Reading the mutants of a minibinder against a bacterial RNHCP domain-containing protein

The target is a bacterial RNHCP domain-containing protein, or possibly one domain of it: MKKHGHYCKVCGEYKANEKFSGKGHAAHICKSCASLPPEKQAEQMTVNRLLNLPWRLSKEQISWLKNRMKDKRPEVRALAKEQYEMRFPPKRLEDIEDDFIE

The starting binder is a helical miniprotein of 78 residues: SLRRVYREFAELVRKESKSETFKHNAEILRRYIENGTKEEIINQIDTLFSNARAALPKQEHARRARRLLFRMLELVEQ

Structure prediction before any mutation:
Amino acid sequence: MKKHGHYCKVCGEYKANEKFSGKGHAAHICKSCASLPPEKQAEQMTVNRLLNLPWRLSKEQISWLKNRMKDKRPEVRALAKEQYEMRFPPKRLEDIEDDFIE
Amino acid sequence: SLRRVYREFAELVRKESKSETFKHNAEILRRYIENGTKEEIINQIDTLFSNARAALPKQEHARRARRLLFRMLELVEQ
Repeated sequence: MKKHGHYCKVCGEYKANEKFSGKGHAAHICKSCASLPPEKQAEQMTVNRLLNLPWRLSKEQISWLKNRMKDKRPEVRALAKEQYEMRFPPKRLEDIEDDFIE
Repeated sequence: SLRRVYREFAELVRKESKSETFKHNAEILRRYIENGTKEEIINQIDTLFSNARAALPKQEHARRARRLLFRMLELVEQ
């Protein structure tokens, strides 16, 4: 059953209407995210964008993702690396380990 | 195996999603795995991947669902 609420554009979570202030209705930012410093809000929005990337990326999306792997924010860098390596994995360690040991 | 990974994904969806549309689309994926083309499977995985965050409100569940979907993609594209 669907419940009435909104997606918070900062954290990306679906939350009940009570979690949004009156001034936050047009912005769709939940009370918890609205209390964050602007730089933390921007960081969380970038995290949300990373978690919304399709697996088949356009050339522009690949470039954007690669740039996020060099992002100054450590959480963004780590997630960007995960998202990139999921799609473009490095050499399988199990294959290398087998050859290396034996 | 693809079937084992699908079962893990389907269980996560059953437990944690409140979206009947997402649950239905997860069932469509099962049907494609059993009787569909490779392209149908890939396109259905893409649809589920794109919708997982909306359908699974907690980021950790959406992250796990997306990882399982990608794992299935790896197995299909072998």

The site on the target has three parts. A strand region runs from Tyr7 to Tyr14, a helix bearing Gln44, Asn48, Leu51 and Asn52 leads into a loop from Leu53 to Arg56, and a later helical stretch presents Leu79, Glu82, Gln83, Met86 and Arg87. Every structure and every effect on binding described here comes from a computer prediction, and none is measured.

Each mutant is made from the working design, meaning the best sequence so far, and is compared with it. At first this is the starting binder, which has no reliable predicted placement on the target.

The first mutant is R63Q, in the binder's fourth helix, and computed binding goes down. A long, positive side chain becomes a shorter, neutral one, but neither version docks convincingly, so contacts cannot explain the result. The binder keeps Arg63.

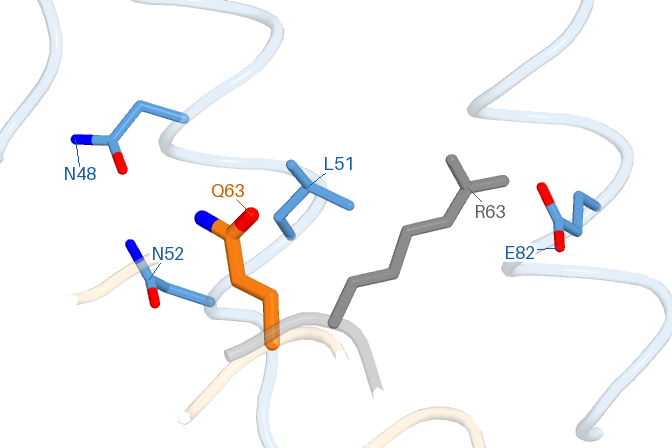
R63Q is shown with the old side chain in gray, the new one in orange, and target residues Asn48, Leu51, Asn52 and Glu82 in blue. Only one of the repeated predictions is pictured each time, with dashes for its possible hydrogen bonds; a bond that most other predictions lack is treated as absent in the text.

I45L, in the third helix, raises computed binding. The binder now takes up a definite position, with its Leu45 resting against target Trp55. Leucine is the same size as isoleucine but branches farther from the backbone, which may suit both the helix and the broad tryptophan ring. This mutant becomes the working design.

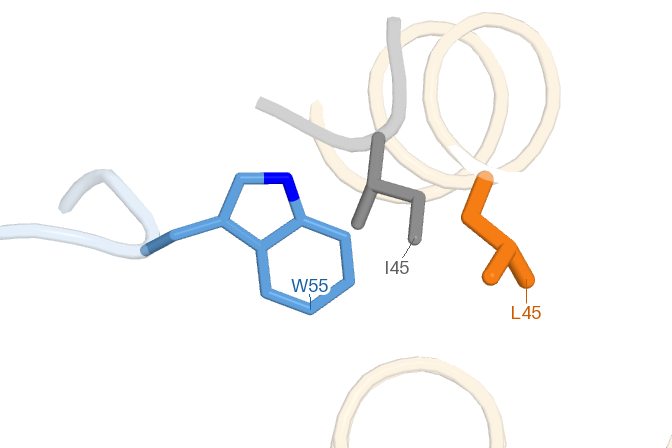
I45L is shown beside target Trp55.

With E74H, in the fourth helix, computed binding goes up sharply. Binder Glu74 only grazes target Met86, whereas histidine hydrogen-bonds to that residue's backbone and lies against target Pro89. The binder also moves: its Gln59 gains a hydrogen bond to the backbone of target Cys11, its Arg53 and Arg66 stop packing against target Leu51, and Arg66 loses its bond to the backbone of target Leu53. The gain may reflect the new placement as well as the histidine's own contacts. The mutation is kept.

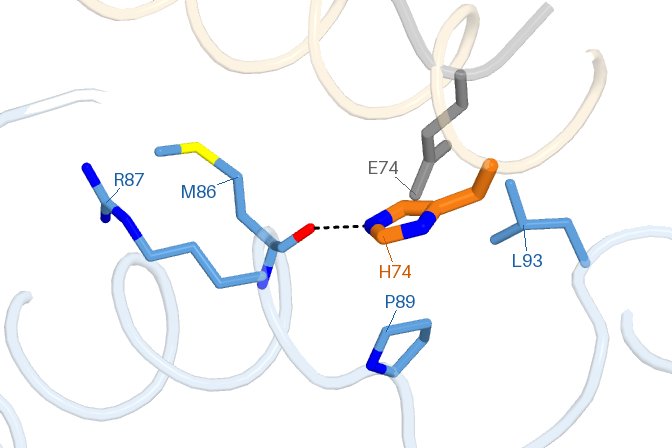
E74H appears with target Met86, Arg87, Pro89 and Leu93.

R63H lowers computed binding. Binder Arg63 lays its long stem against target Leu51 and Leu79 and forms a salt bridge with target Glu82. Histidine still touches Leu51 and hydrogen-bonds to target Glu82 and Gln83, but gives up Leu79 and the salt bridge, while binder Arg67 no longer packs against Glu82. The new bonds apparently do not repay these losses, and Arg63 stays.

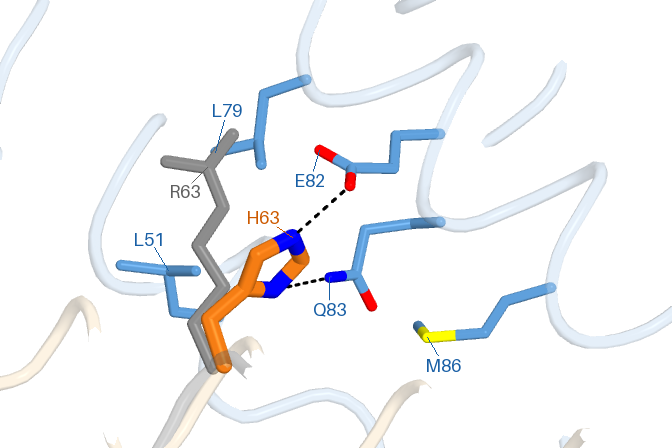
R63H is drawn among target Leu51, Leu79, Glu82, Gln83 and Met86.

Computed binding goes up with R66Q, one turn along the same helix. Like the arginine, binder Gln66 hydrogen-bonds to the backbone of target Leu51, and it adds a bond to target Gln83 and contact with target Met86. An amide can both donate and accept hydrogen bonds, which probably helps it link these parts of the site. Binder Arg53 returns to Leu51, though binder Gln59 lets go of target Cys11. The working design takes on R66Q.

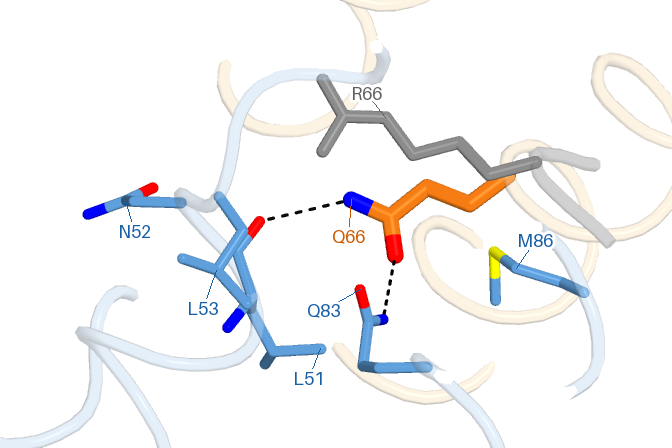
R66Q is shown with target Leu51, Asn52, Leu53, Gln83 and Met86.

Next door, R67E sends computed binding far down. Binder Arg67 lies against target Glu82 and forms a salt bridge with it, while the replacement glutamate touches target Met86 instead. Repulsion between like charges is a likely cause. The binder shifts, breaking the hydrogen bonds from its Arg53 to target Asn48 and from its Gln66 to target Leu51 and Gln83. Arg67 is retained.

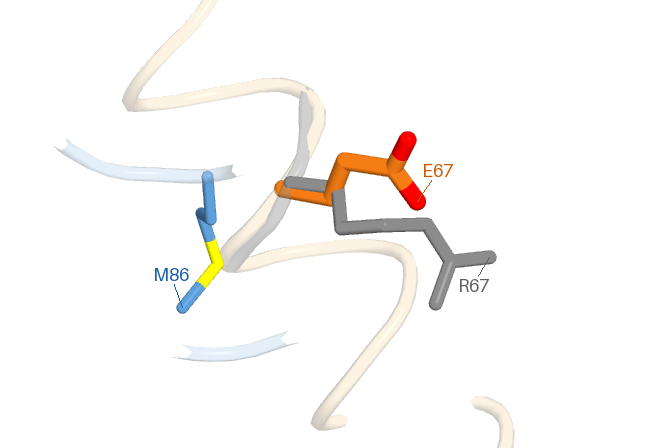
R67E is shown near target Met86, with the old binder laid onto the new pose.

R53W, in the third helix, brings a large fall in computed binding. Binder Arg53 hydrogen-bonds to target Asn48 and Asn52 and leans on target Leu51. Tryptophan keeps the Leu51 contact and bonds to its backbone, but loses both asparagines. The rigid ring seems hard to accommodate, since the binder moves, parting its Arg63 from target Leu79 and breaking the bond from its Gln66 to target Gln83. The mutant is set aside.

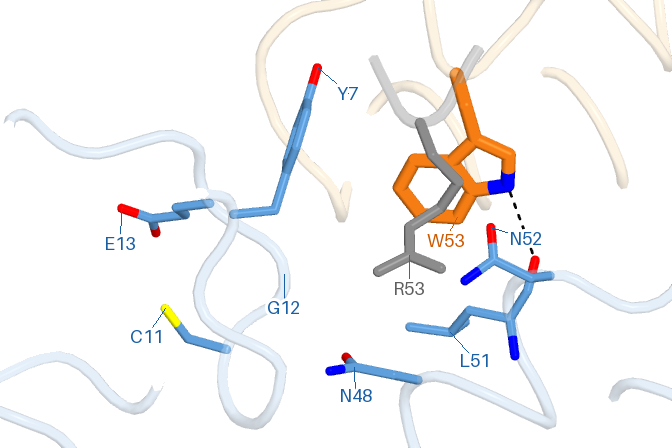
R53W appears with target residues including Cys11, Gly12, Asn48, Leu51 and Asn52.

R53L leaves computed binding about level. Leucine also gives up the bonds to target Asn48 and Asn52, but it stays against target Leu51 without displacing the binder. This suggests that those bonds add little at this stage, and that tryptophan's trouble is its bulk. The working design keeps Arg53.

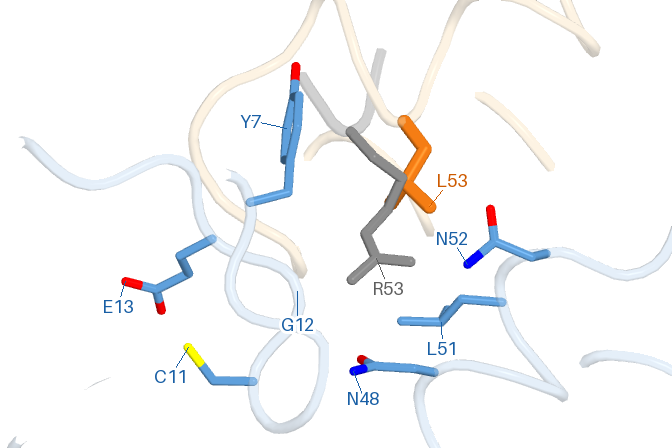
R53L appears with target residues including Cys11, Gly12, Asn48, Leu51 and Asn52.

The combination K18R+F70D+H74S moves computed binding up. Binder position 18, in a loop, has no lasting target contact before or after. In the fourth helix, Phe70 covers target Trp55, Met86 and Arg87, whereas Asp70 touches only Met86, and Ser74 drops the histidine's contacts with target Met86 and Pro89.

Those local losses come with a repositioning. Binder Phe49 leaves target Pro54 for Met86 and Arg87, and binder Asp46 gains a salt bridge with target Arg56. Binder Leu45 comes off Trp55, and binder Arg53 loses its bond to target Asn52. Removing one aromatic ring may let another take its place, but no single mutation can be given the credit. All three are carried forward.

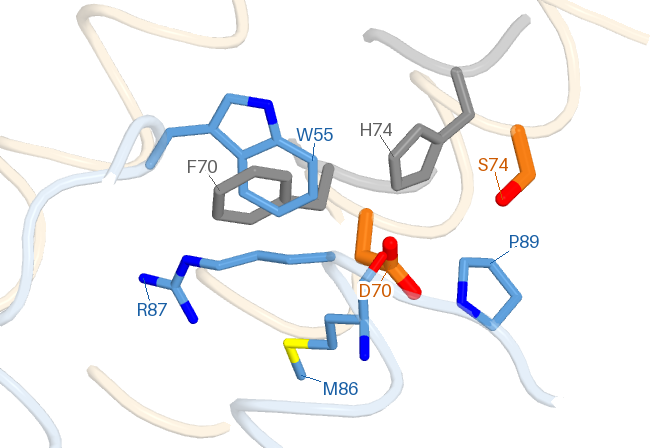
F70D+H74S is shown with target Trp55, Met86, Arg87 and Pro89.

With F49I, in the third helix, computed binding drops steeply. Binder Phe49 sits against target Trp55, Met86 and Arg87, and with isoleucine there the binder can no longer be placed reliably. A flat aromatic ring pairs well with tryptophan, methionine and arginine, and a shorter, branched side chain probably cannot span them. Phe49 stays.

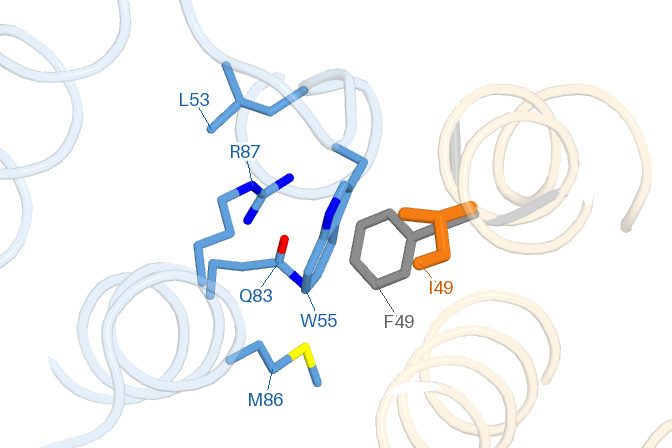
The F49I mutant is laid onto the earlier design's pose, beside target Leu53, Trp55, Gln83, Met86 and Arg87.

S50I takes computed binding a long way down. Binder Ser50 fits against target Pro54 and hydrogen-bonds to the backbone of target Trp55. Isoleucine still touches the proline but has no hydroxyl, so it may leave that backbone group without a partner. Farther off, binder Gln59 loses its bond to target Gln44, and binder Arg67 leaves target Met86. The serine is kept.

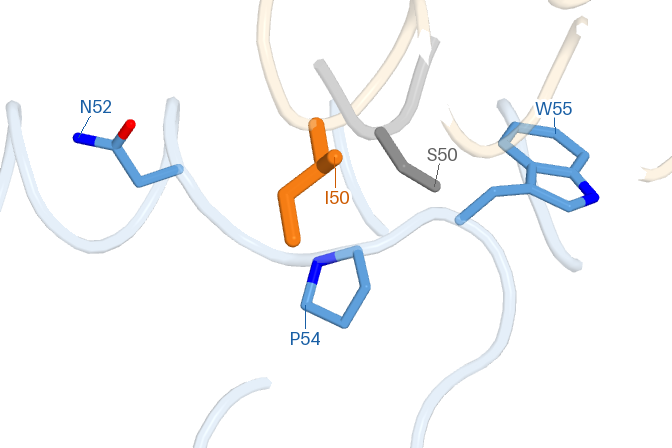
S50I is drawn with target Asn52, Pro54 and Trp55.

Computed binding goes down with Q59H, at the start of the fourth helix. Binder Gln59 now nestles among target Cys11, Glu13 and Leu51, hydrogen-bonding to the Cys11 backbone and target Gln44, with a further backbone-mediated bond to Glu13. Histidine retains only the Leu51 contact, presumably because its ring cannot match the reach of the flexible amide. Binder Arg63 gains packing against target Glu82, while binder Arg67 loses target Met86. The mutation is not adopted.

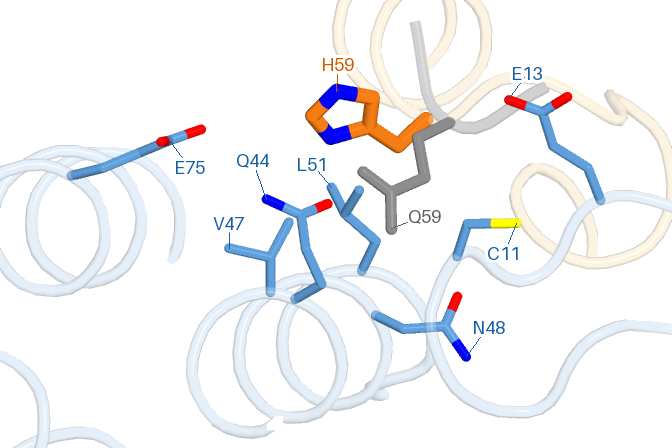
Q59H is shown with target residues including Cys11, Glu13, Gln44 and Leu51.

F49Y+P57K+D70M lowers computed binding greatly. Binder Pro57, in a loop, rests on target Tyr14 and shares a backbone-to-backbone hydrogen bond with it, whereas lysine merely brushes target Glu13. Binder Met70 extends beyond the aspartate's contact with target Met86 to target Trp55 and Arg87, and binder Tyr49 holds only Trp55 of that patch, hinting that the two compete for it. Binder Asp46 also comes off Trp55, and binder Ser50 loses its hold on the target loop. The blame cannot be divided from this mutant alone, and none of the three is kept.

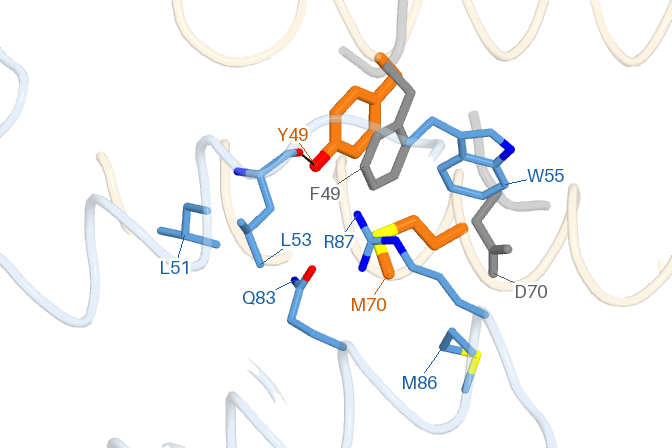
F49Y+D70M appears with target residues including Trp55, Gln83, Met86 and Arg87.

Under F49G+A54K+R63S, computed binding plunges. No dependable docking remains, so only the old contacts can be read. Glycine removes the binder ring that covers target Trp55, Met86 and Arg87, lysine adds bulk where binder Ala54 makes a backbone hydrogen bond to target Tyr7, and serine lacks the arginine's reach toward target Leu51, Leu79 and Glu82. Given F49I, losing the ring could be enough, though the others may contribute. The working design is unchanged.

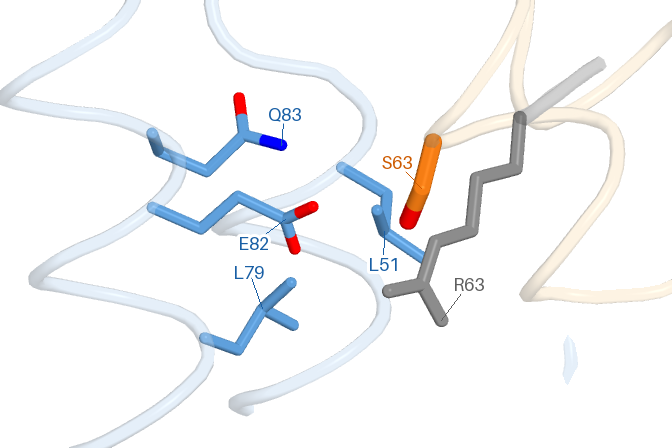
R63S is shown with target Leu51, Leu79, Glu82 and Gln83.

R63H is tried again on the present working design, and computed binding holds roughly steady. Histidine replaces the salt bridge to target Glu82 with a hydrogen bond and packing, and this time it keeps both target Leu51 and Leu79. Since the earlier histidine loses Leu79, covering the two leucines may matter more than the charge. A mutation's effect evidently depends on the design around it. With nothing gained, binder Arg63 remains.

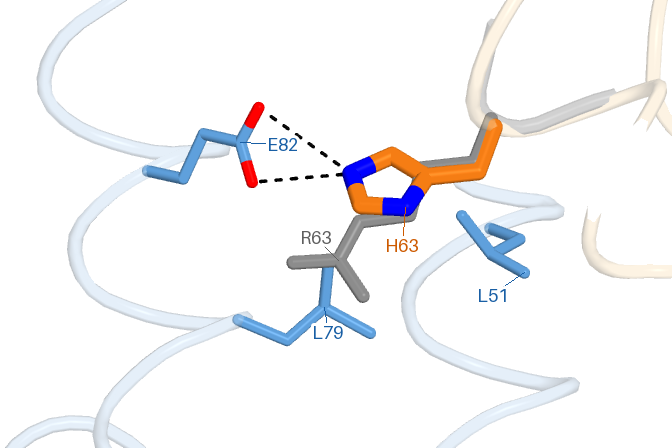
R63H is drawn beside target Leu51, Leu79 and Glu82.

F49Y alone makes little difference to computed binding. Tyrosine preserves the ring's contacts with target Trp55, Met86 and Arg87 and adds a hydrogen bond to target Gln83, while binder Arg18 gains one to target Tyr7. The ring appears to be what counts. The fall with F49Y+P57K+D70M therefore probably involves P57K, D70M or their interplay with the tyrosine. The binder keeps Phe49.

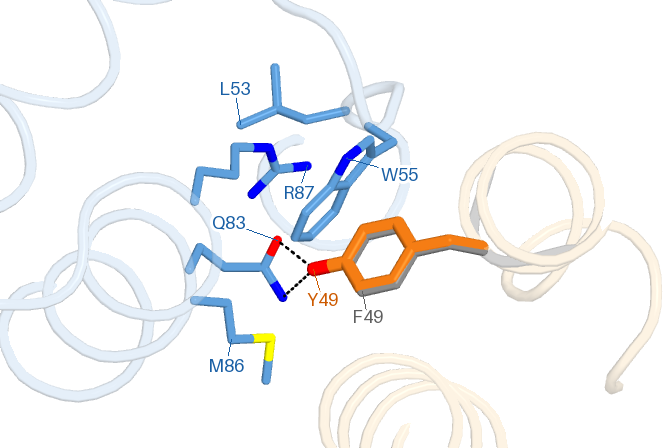
F49Y is shown with target Leu53, Trp55, Gln83, Met86 and Arg87.

S50A cuts computed binding severely. Alanine lacks the serine's hydrogen bond to the backbone of target Trp55 and scarcely reaches target Pro54. Both a smaller and a larger nonpolar residue fare badly here, so the missing hydroxyl is the simplest shared explanation. Binder Ser50 stays.

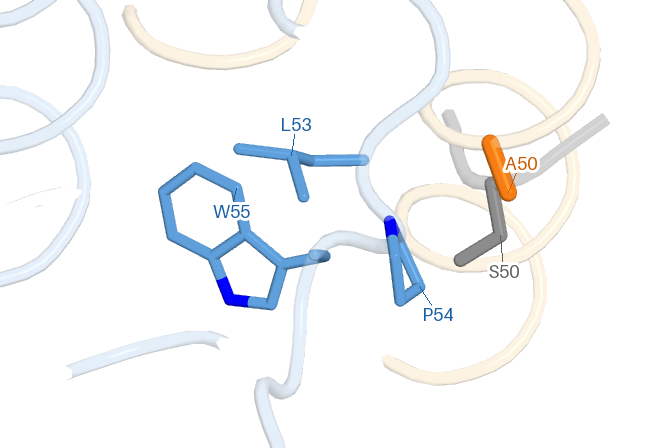
S50A appears beside target Leu53, Pro54 and Trp55.

With L73K, in the fourth helix, computed binding goes down sharply. Lysine touches target Trp55 just as leucine does, but it brings a charge to a contact that seems to favor a nonpolar partner. The binder shifts, and the losses appear across the site, where its Arg53 leaves target Gly12 and its Gln59 loses the backbone bond with target Glu13. Leu73 is retained.

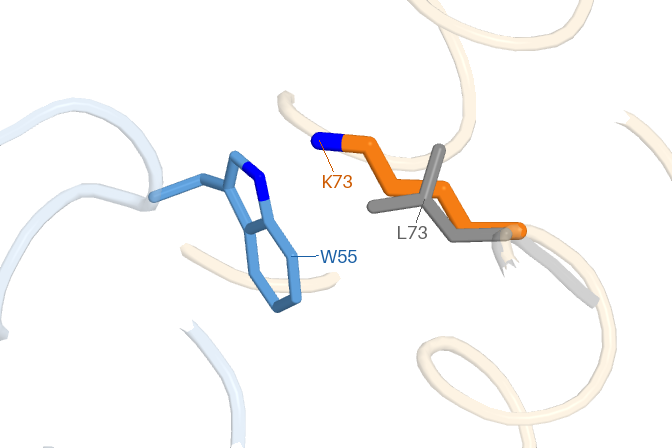
L73K is shown beside target Trp55.

The best design overall is the one reached with K18R+F70D+H74S. It differs from the start by K18R+I45L+R66Q+F70D+E74S, its computed binding is far higher, and its interface is predicted with confidence.

Its sequence is: SLRRVYREFAELVRKESRSETFKHNAEILRRYIENGTKEEIINQLDTLFSNARAALPKQEHARRAQRLLDRMLSLVEQ

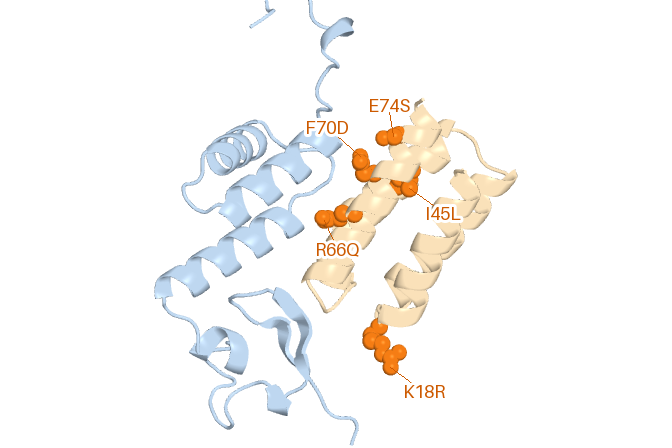
The whole final complex is shown with the target in pale blue, the binder in pale orange, and the side chains that differ from the start as orange spheres.

The predictions favor a binder that meets this target with its third and fourth helices and the loop between them. The clearest preferences are an aromatic ring at binder position 49, either phenylalanine or tyrosine, against target Trp55, Met86 and Arg87; serine at 50 to bond with the Trp55 backbone; arginine at 67 opposite target Glu82; and nonpolar leucine at 73 beside Trp55. Glutamine is favored at binder positions 59 and 66, where its amide links separate parts of the site.

Binder position 63 accepts arginine, or histidine when it still covers target Leu51 and Leu79, and position 53 accepts arginine or leucine in the pose where they are compared. Binder Asp46 pairs with target Arg56, binder Pro57 lies on target Tyr14, and a small residue at 70 may leave room for the ring at 49, though none of these is tested alone. The predictions disfavor removing that ring or the hydroxyl at 50, and placing tryptophan at 53, histidine at 59, a negative charge at 67 or lysine at 73.